# Reshaping a nanobody against Soj

Our target is the sporulation initiation inhibitor protein Soj from Selenomonadaceae, possibly just one domain of it.

Target sequence: MSTKIYAIANQKGGVGKTTTCHCLAAGLHAQGKKVLLIDLDPQSNLSVLCDAVTDAVNKDAVTMLELLSDKATFPDVIQPMEDYDIAPASMYLASIDSVLTDPIGRPFKLAEKITEANLRKKYDYIFIDCPPALGTLTSLAIVAADSVIIPAQADILSLQGVSQLYSTIQSARGHANKSLRIAGIVLTRFNARTKISREIHEMFLTAAKQMNTAVFKTQIREGTAIKETQASGENIFKAASNSNVAQDYKALTKEIFFPKEA

Starting nanobody, numbered sequentially rather than by an antibody scheme: DVQLVESGGGLVQPGGSLRLSCAASGDISSFSATGWYRQAPGKQRELVATILSNGFTFYADSVKGRFTISRDNAKNTVYLQMNSLRPEDTAVYYCNALGEGGSSDTYRYWGQGTLVTVSS

In silico complex, binder last:
């Protein structure tokens, strides 16, 4: 009955963070698990992908902004969907520092709301989709999480971003969440740029060991699965079932959450 | 067209130390990563140490704790301090630099290599 909370984080945008969050949730749902998605990205890409009602669609929508502002509770925010439940984002999350004025209590607000709503007894997994930044919203997620999953492209700028996120995670472990772990780095949009891609992959493997984590064996290949998912309104395993990306996320789901069945 | 020139290799006894230098013809701070690889006879080239543009460093398990990579941007030089050398460290050591070009292209430069021999 112990819920596992994962933050999906990277400083760099466009690395497949939202797709990873959505596809892992769908993969766990296919295994009979109850999953909650929490969207903390002001761009709301996960909320749109899930077809959630946001304040961009309905001005009366209750979002993570209202939750973090003490104007709503998780039952008010959570929207049930076919494959999971979702707590949607708001574009006004970009102004979260104006909302959370207590600098001592600020990092704990999301963890407190999760505890108050007893969500650790209601779901098997909770995924928190972080913005591509290392600010307050990312801090809220990693203080609330048990583990971080780091999607990254196999390039040097992405490795640099991972090293910066690592420093933030270490700070959170020292000050707010002593048990926080890095579940691993998943290489996304993997491309056949053969020799240099292999060298960068070795750099990721080496750096991950130094960060006391690993690069997942499953890599997510480049493809159009997210566009097909959006166009159909279905999860990747229905919308693009034969795609390389769908097969890769199925394998990744098994690797991360069912390692003993390997 | 950046050129990388290694120096500082040579013969050293087990337990000894060497410092390798890699001088770049261009601005070394413009690279996203610089580092060292090595290739022993009959083996594939392997990563030894890397320093990222933000200063983050990482090392192969076989050298961690014994080797230190550093960078001097004013001299356009990357260093590898090698301590407690072992016979299995015998290899040709290559400097490497990686940059991000326009349109997200990654490109790299290699030095010619410098030989390190660890032997009684």
């Amino acid at each position: 009955m112990s819920t596992k909370i994962y933050a999906i984080a990277n400083q760099k945008g466009g690395v497949g963070k939202t797709t990873t969050c959505h596809c892992l949730a769908a993969g766990l749902h296919a295994q009979g698990k109850k999953v909650l998605l929490i969207d903390l990205d002001p761009q709301s890409n996960l909320s749109v992908l899930c077809d959630a009602v946001t304040d961009a669609v309905n001005k009366d929508a209750v979002t993570m902004l209202e939750l973090l502002s003490d104007k709503a509770t998780f039952p008010d925010v959570i929207q049930p969907m076919e494959d999971y439940d979702i707590a949607p984002a708001s574009m006004y999350l970009a102004s979260i520092d104006s909302v959370l004025t207590d600098p001592i209590g600020r990092p704990f607000k999301l963890a407190e709301k999760i505890t108050e709503a007893n969500l650790r007894k209601k779901y098997d997994y909770i995924f928190i989709d972080c913005p591509p930044a290392l600010g307050t919203l990312t801090s809220l997620a990693i203080v609330a999480a048990d583990s971080v999953i780091i999607p990254a492209q196999a390039d040097i700028l992405s490795l640099q971003g991972v090293s910066q996120l690592y420093s933030t995670i270490q700070s959170a472990r020292g000050h707010a969440n002593k048990s926080l772990r890095i579940a691993g780095i998943v290489l996304t949009r993997f491309n056949a740029r053969t020799k240099i891609s292999r060298e960068i992959h070795e750099m990721f493997l080496t750096a991950a060991k130094q960060m006391n984590t690993a690069v997942f064996k499953t890599q997510i290949r480049e493809g159009t699965a997210i566009k097909e998912t959006q166009a159909s309104g279905e999860n990747i395993f229905k919308a693009a079932s034969n795609s390389n990306v769908a097969q890769d996320y199925k394998a990744l789901t098994k690797e991360i959450f069912f390692p003993k069945e390997a | 067209d950046v050129q990388l020139v290694e120096s500082g290799g040579g013969l050293v006894q087990p337990g000894g130390s060497l410092r390798l230098s890699c001088a770049a013809s261009g601005d070394i701070s413009s690279f996203s990563a610089t580092g060292w690889y090595r290739q022993a006879p009959g083996k594939q080239r392997e990563l030894v140490a890397t320093i990222l543009s933000n200063g983050f460093t990482f090392y192969a398990d076989s050298v961690k704790g014994r080797f230190t990579i550093s960078r001097d941007n004013a001299k356009n030089t990357v260093y590898l301090q090698m301590n407690s050398l072992r016979p299995e460290d015998t290899a040709v050591y290559y400097c490497n630099a990686l940059g991000e070009g326009g349109s997200s292209d990654t490109y790299r430069y290699w030095g010619q290599g410098t030989l390190v021999t660890v032997s009684s």

Every structure and every change in binding we discuss is a computed prediction, not a laboratory measurement.

## 1. Positions 57 and 98

We begin with two replacements in the binder: threonine 57 to glutamate in CDR2, and leucine 98 to methionine in CDR3. Predicted binding is improved.

Thr57 makes a backbone hydrogen bond to the target's Gln210, whereas Glu57 only grazes that residue. Leu98 rests against Soj's Ile156 and Met203, and the flexible Met98 keeps only Met203. Elsewhere, Gln210 trades a hydrogen bond with the binder's Tyr59 for one with Lys64, and the target's Gln160 loses contact with Asn54 but bonds to Ser32.

These exchanges offer no clear explanation, and we cannot credit either replacement alone. Both go forward in the running best.

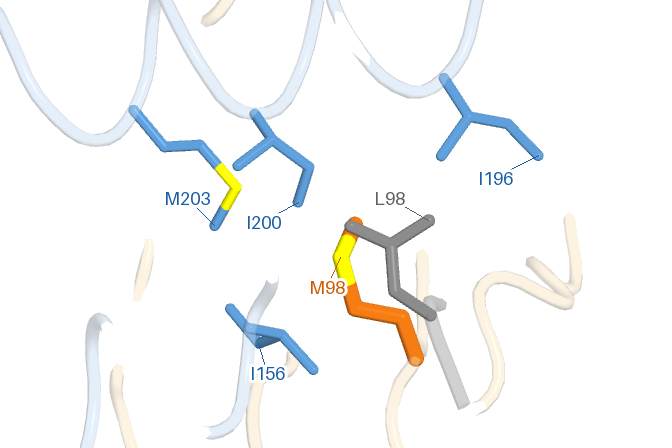
Leucine 98 to methionine, with the old side chain in gray, the new one in orange, and target residues Ile156, Ile196, Ile200 and Met203 in blue. Here and below, any dashes link polar atoms that lie close in one sampled model; the description keeps to bonds found in a majority of the models.

## 2. Positions 50 and 52

Next, within CDR2, we take threonine 50 to phenylalanine and leucine 52 to arginine. By the model, this variant is far less likely to bind.

In the running best, Thr50 lies against the target's Met203, while Leu52 brushes Ile156, Leu159, Gln160 and Ser163. The variant has no reliable placement, so we have no new contacts to read. A bulky ring may crowd Met203, or a long, charged arginine may suit these uncharged neighbors poorly. We keep neither.

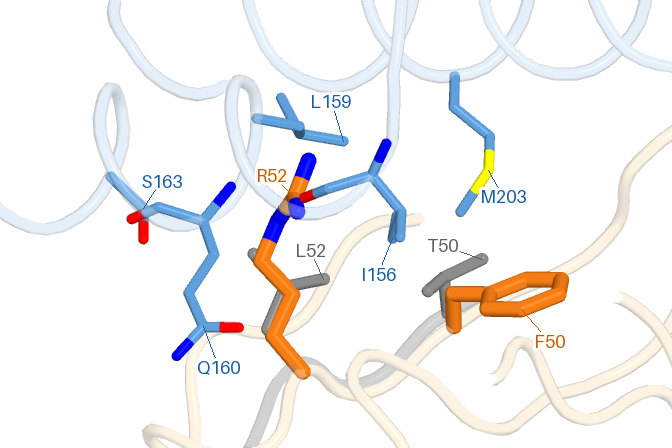
Threonine 50 to phenylalanine and leucine 52 to arginine, laid onto the earlier pose beside target residues Ile156, Leu159, Gln160, Ser163 and Met203.

## 3. Positions 58 and 103

Now we change phenylalanine 58 to tyrosine in CDR2, and serine 103 to valine in CDR3. The pair is computed to be strongly unfavorable.

Look at what surrounds Phe58: the target's Leu159, Met203, Thr206, Ala207 and Gln210, a largely nonpolar helical surface. Ser103 merely skims Soj's Leu157. With both replaced, the model cannot settle on a bound arrangement. Burying tyrosine's hydroxyl without a partner could be costly, although the valine may also contribute. The running best stands.

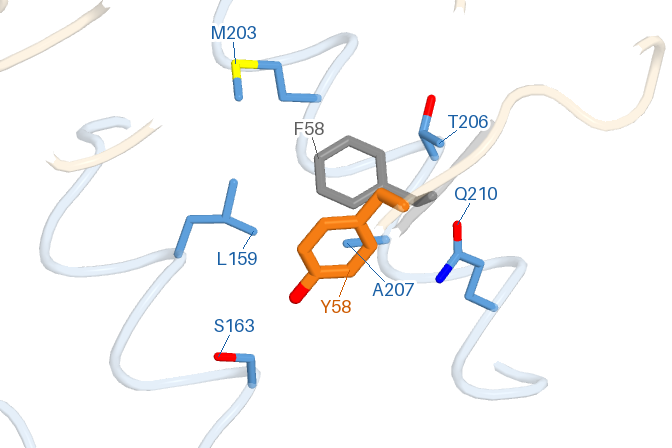
Phenylalanine 58 to tyrosine among target residues Leu159, Ser163, Met203, Thr206, Ala207 and Gln210.

## 4. Position 32

In CDR1, we take serine 32 to threonine, and the modelled interaction gets stronger.

Ser32 touches the target's Ile156 and hydrogen-bonds to Gln160. Thr32 gives up that bond but nestles against Ile156, Leu157 and Gln160 together. The binder's Leu52 also settles against Gln160, while Leu47 loses contact with Soj's Glu202. Threonine adds just a methyl group, and covering more of this greasy patch plausibly outweighs the lost bond. Thr32 joins the running best.

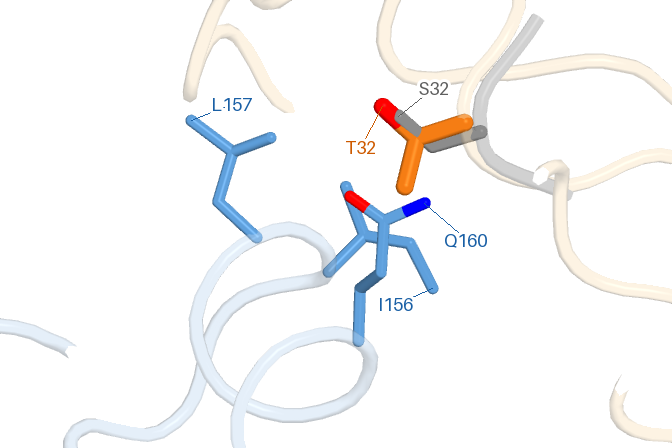
Serine 32 to threonine beside target residues Ile156, Leu157 and Gln160.

## 5. Position 104

What about serine 104 to glycine, in CDR3? This variant is more likely to bind, by the model.

Ser104 hardly reaches the target's Leu157, and Gly104 makes no lasting contact. The interesting change is at the binder's Glu100, which now hydrogen-bonds to the backbone of Soj's Ile156 and lies against Asp155, despite their shared negative charge. Meanwhile, Met98 loses contact with the target's Ile200, and Arg108 lies less snugly against Glu199. Glycine allows backbone angles that other residues resist, so it may help the loop seat itself. We carry it forward.

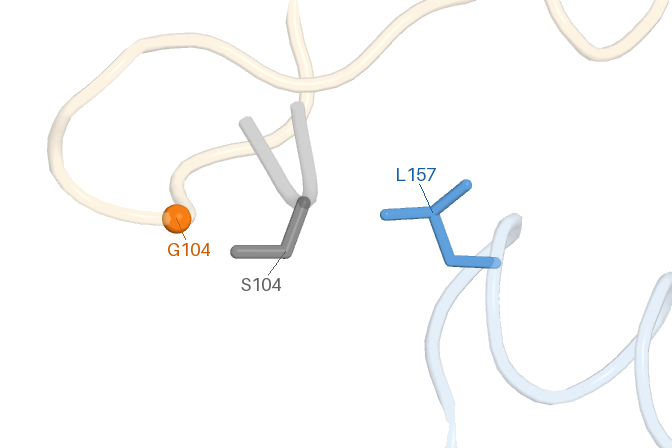
Serine 104 to glycine near the target's Leu157.

## 6. Positions 52 and 98

Here we combine leucine 52 to tryptophan in CDR2 with methionine 98 to glutamate in CDR3. Predicted binding is sharply reduced.

Leu52 sits against the target's Leu159 and Gln160, and Met98 against Ile156 and Met203. In the variant, the nanobody adopts a different pose. Trp52 meets Soj's Ser139, Ser171 and Ala172 and hydrogen-bonds to His175, while Glu98 bonds to Ser171 and His175.

New hydrogen bonds, then, need not mean progress. The original site may reject the large ring, the charge among nonpolar neighbors, or both. We set the pair aside.

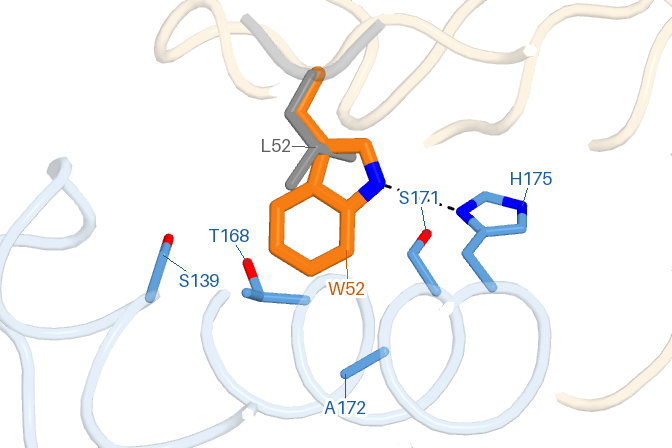
Leucine 52 to tryptophan, with the old binder laid onto the new pose near target residues Ser139, Thr168, Ser171, Ala172 and His175.

## 7. Position 106

Staying in CDR3, we take threonine 106 to isoleucine. The modelled interaction gets weaker.

Both side chains touch the target's Ile196 and Ile200, which seem natural partners for isoleucine. But the binder loses contacts elsewhere: Ala33 with Soj's Ile156, Thr50 with Met203, and Glu100's hydrogen bond to the Ile156 backbone. Perhaps the larger side chain nudges the nanobody out of position. Thr106 stays.

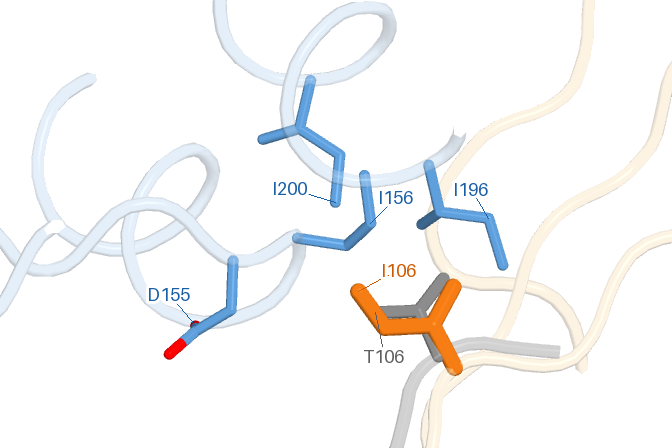
Threonine 106 to isoleucine near target residues Asp155, Ile156, Ile196 and Ile200.

## 8. Position 58

Back in CDR2, we change phenylalanine 58 to isoleucine, which is computed to be unfavorable.

Ile58 keeps the target's Thr206 and Ala207 but no longer reaches Leu159, Met203 or Gln210. Gln210 also loses the binder's Phe56 and Lys64. A backbone hydrogen bond from Tyr59 to Gln210, and a contact between Asp61 and Soj's Lys209, apparently do not compensate. Being hydrophobic seems insufficient here, since a branched chain cannot cover what a flat ring spans. We retain Phe58.

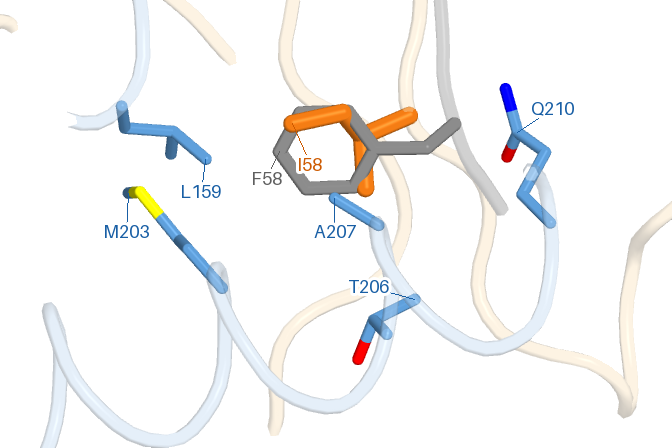
Phenylalanine 58 to isoleucine among target residues Leu159, Met203, Thr206, Ala207 and Gln210.

## 9. Position 33

Consider alanine 33 to aspartate, in CDR1. By the model, binding becomes much less likely.

Ala33 sets its methyl group against the target's Ile156. With aspartate, no dependable complex emerges. A likely reason is that the carboxylate would have to shed water to sit beside a hydrocarbon that offers nothing in return. Ala33 remains.

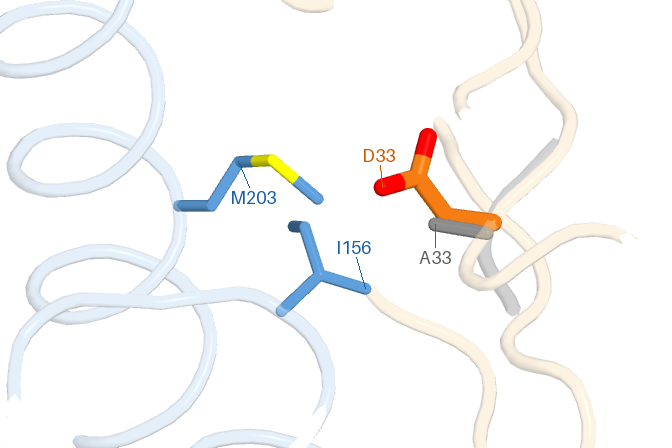
Alanine 33 to aspartate, laid onto the earlier pose near target residues Ile156 and Met203.

## 10. Positions 58 and 100

This variant pairs phenylalanine 58 to isoleucine in CDR2 with glutamate 100 to glutamine in CDR3. Predicted binding is reduced.

Neutral Gln100 removes the like-charge pairing with the target's Asp155. It keeps Glu100's contacts, lies against Ile156 and adds a hydrogen bond to the Leu157 backbone. Yet Ile58 again holds only Soj's Thr206 and Ala207. Because that replacement is unfavorable alone, it probably accounts for the decline, leaving glutamine's own value unknown. Neither goes forward.

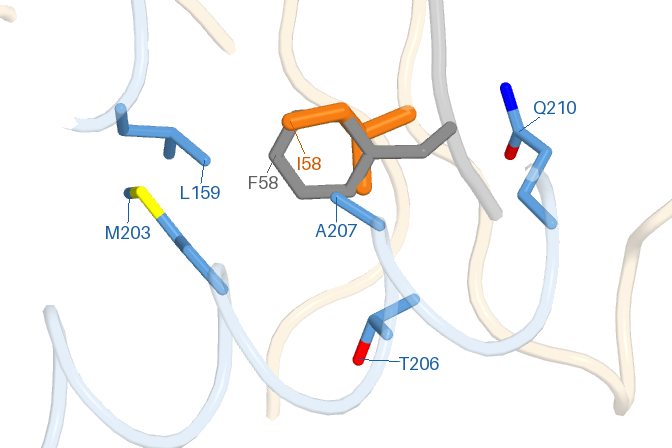
Phenylalanine 58 to isoleucine in this paired variant, with target residues Leu159, Met203, Thr206, Ala207 and Gln210.

## 11. Position 108

We turn to arginine 108 to serine, in CDR3. The replacement is computed to be favorable.

Arg108 leans on the target's Ile196 and forms a salt bridge with Glu199, and Ser108 does neither. Instead, the binder's framework engages: Tyr37 meets Glu199, and Arg45 makes a backbone hydrogen bond with Soj's Arg198. Tyr59 bonds to the target's Gln210 as Phe56 and Lys64 let go of it, and Thr106 leaves Ile196.

We might infer that the long arginine holds the framework away, at a cost its salt bridge does not repay. Ser108 enters the running best.

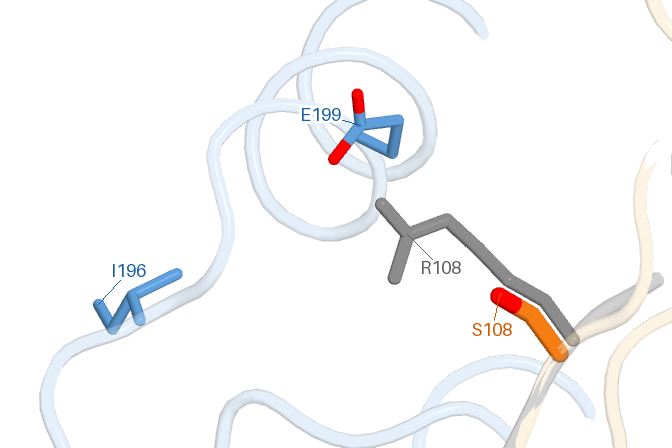
Arginine 108 to serine beside target residues Ile196 and Glu199.

## 12. Position 56

Now we take phenylalanine 56 to glycine, in CDR2. The modelled interaction gets much weaker.

Phe56 covers the target's Ser163, Tyr166 and Met211, while glycine manages only a faint touch on Ser163. The binder's Asn54 loses its hydrogen bond to that serine, and Phe58 picks up Ser163 but loses Leu159 and Met203. The ring thus appears both to cover target surface and to position its neighbors. We keep it.

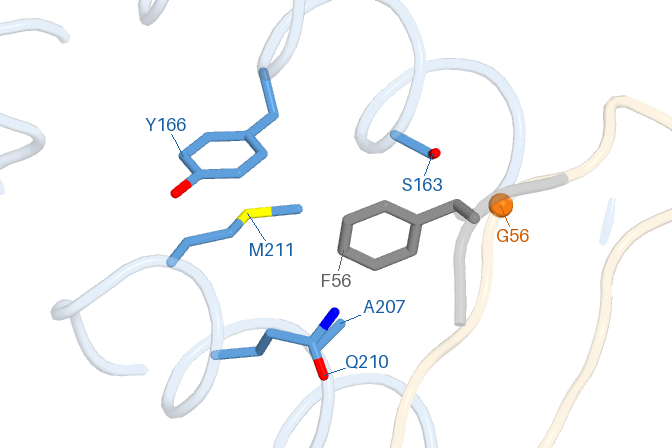
Phenylalanine 56 to glycine among target residues Ser163, Tyr166, Ala207, Gln210 and Met211.

## 13. Position 105

With aspartate 105 to glutamate, in CDR3, predicted binding is essentially unchanged.

Asp105 just grazes Arg193 in a target loop. Glutamate keeps the charge and adds reach, yet finds no consistent partner, suggesting that this position contributes little. The running best keeps Asp105.

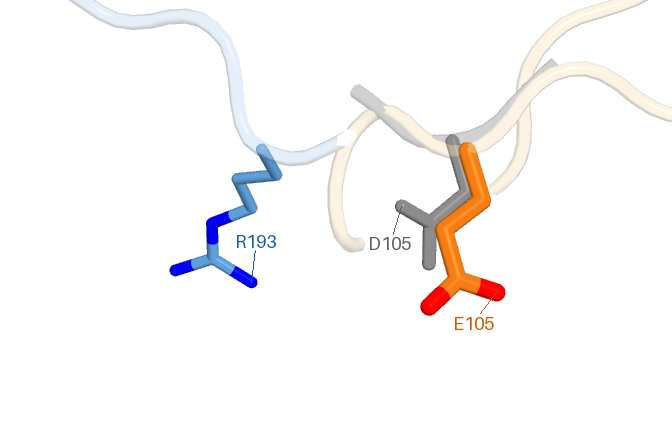
Aspartate 105 to glutamate near the target's Arg193.

## 14. Positions 56 and 100

Here we change phenylalanine 56 to isoleucine in CDR2, and glutamate 100 to serine in CDR3. Predicted binding is greatly reduced.

Ile56 retains the target's Ser163 but loses Tyr166 and Met211. Ser100 escapes the like charge of Soj's Asp155 and keeps Leu157, but leaves Ile156, which the binder's Thr106 takes up. Leu52 and Asn54 both lose contact with the target's Gln160, and Leu52 with Leu159 as well. Losing the ring fits what we see with glycine, though the serine may share responsibility. Neither is kept.

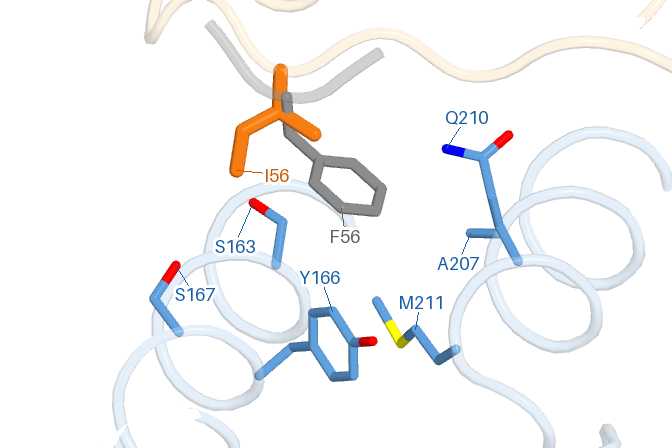
Phenylalanine 56 to isoleucine among target residues Ser163, Tyr166, Ser167, Ala207, Gln210 and Met211.

## What this target wants

The overall best is variant 11, carrying Thr32, Glu57, Met98, Gly104 and Ser108. It is predicted to bind far better than the starting nanobody, with a confidently modelled interface.

Final sequence: DVQLVESGGGLVQPGGSLRLSCAASGDISSFTATGWYRQAPGKQRELVATILSNGFEFYADSVKGRFTISRDNAKNTVYLQMNSLRPEDTAVYYCNAMGEGGSGDTYSYWGQGTLVTVSS

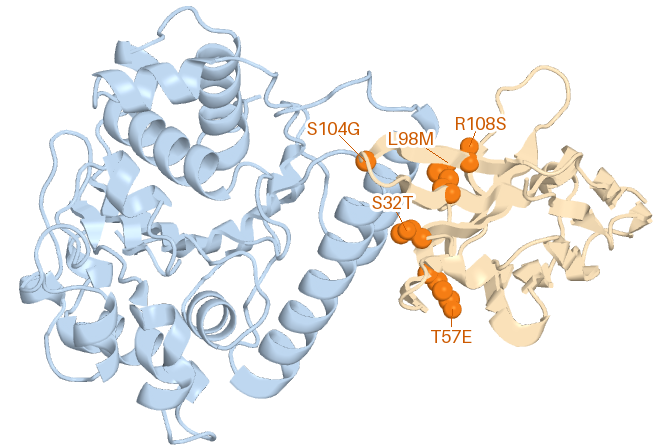
The whole final complex, with the target in pale blue, the binder in pale orange and the side chains that differ from the start as orange spheres.

Above all, the predictions favor phenylalanines at binder positions 56 and 58, spread across Soj's helices. Phe56 covers the target's Ser163, Tyr166 and Met211, and Phe58 spans Leu159, Met203, Thr206, Ala207 and Gln210. Every variant that replaces either fares worse.

Around the target's Ile156, Leu157, Leu159 and Met203, they favor uncharged side chains of modest size: the binder's Thr32, Ala33, Thr50, Leu52 and Met98. Polar contacts complete the modelled interface, with Ser53 bonding to Soj's Gln160, Asn54 to Ser163, and Asp61 pairing with Lys209. In CDR3, glycine at 104 and serine at 108 are preferred, apparently because they let other residues engage.

The predictions warn against charge at binder position 33 and isoleucine at 106 and, less certainly because those replacements come in pairs, against bulk or charge at 50, 52 and 98. On this target, they favor a close overall fit, even at the price of a hydrogen bond or a salt bridge.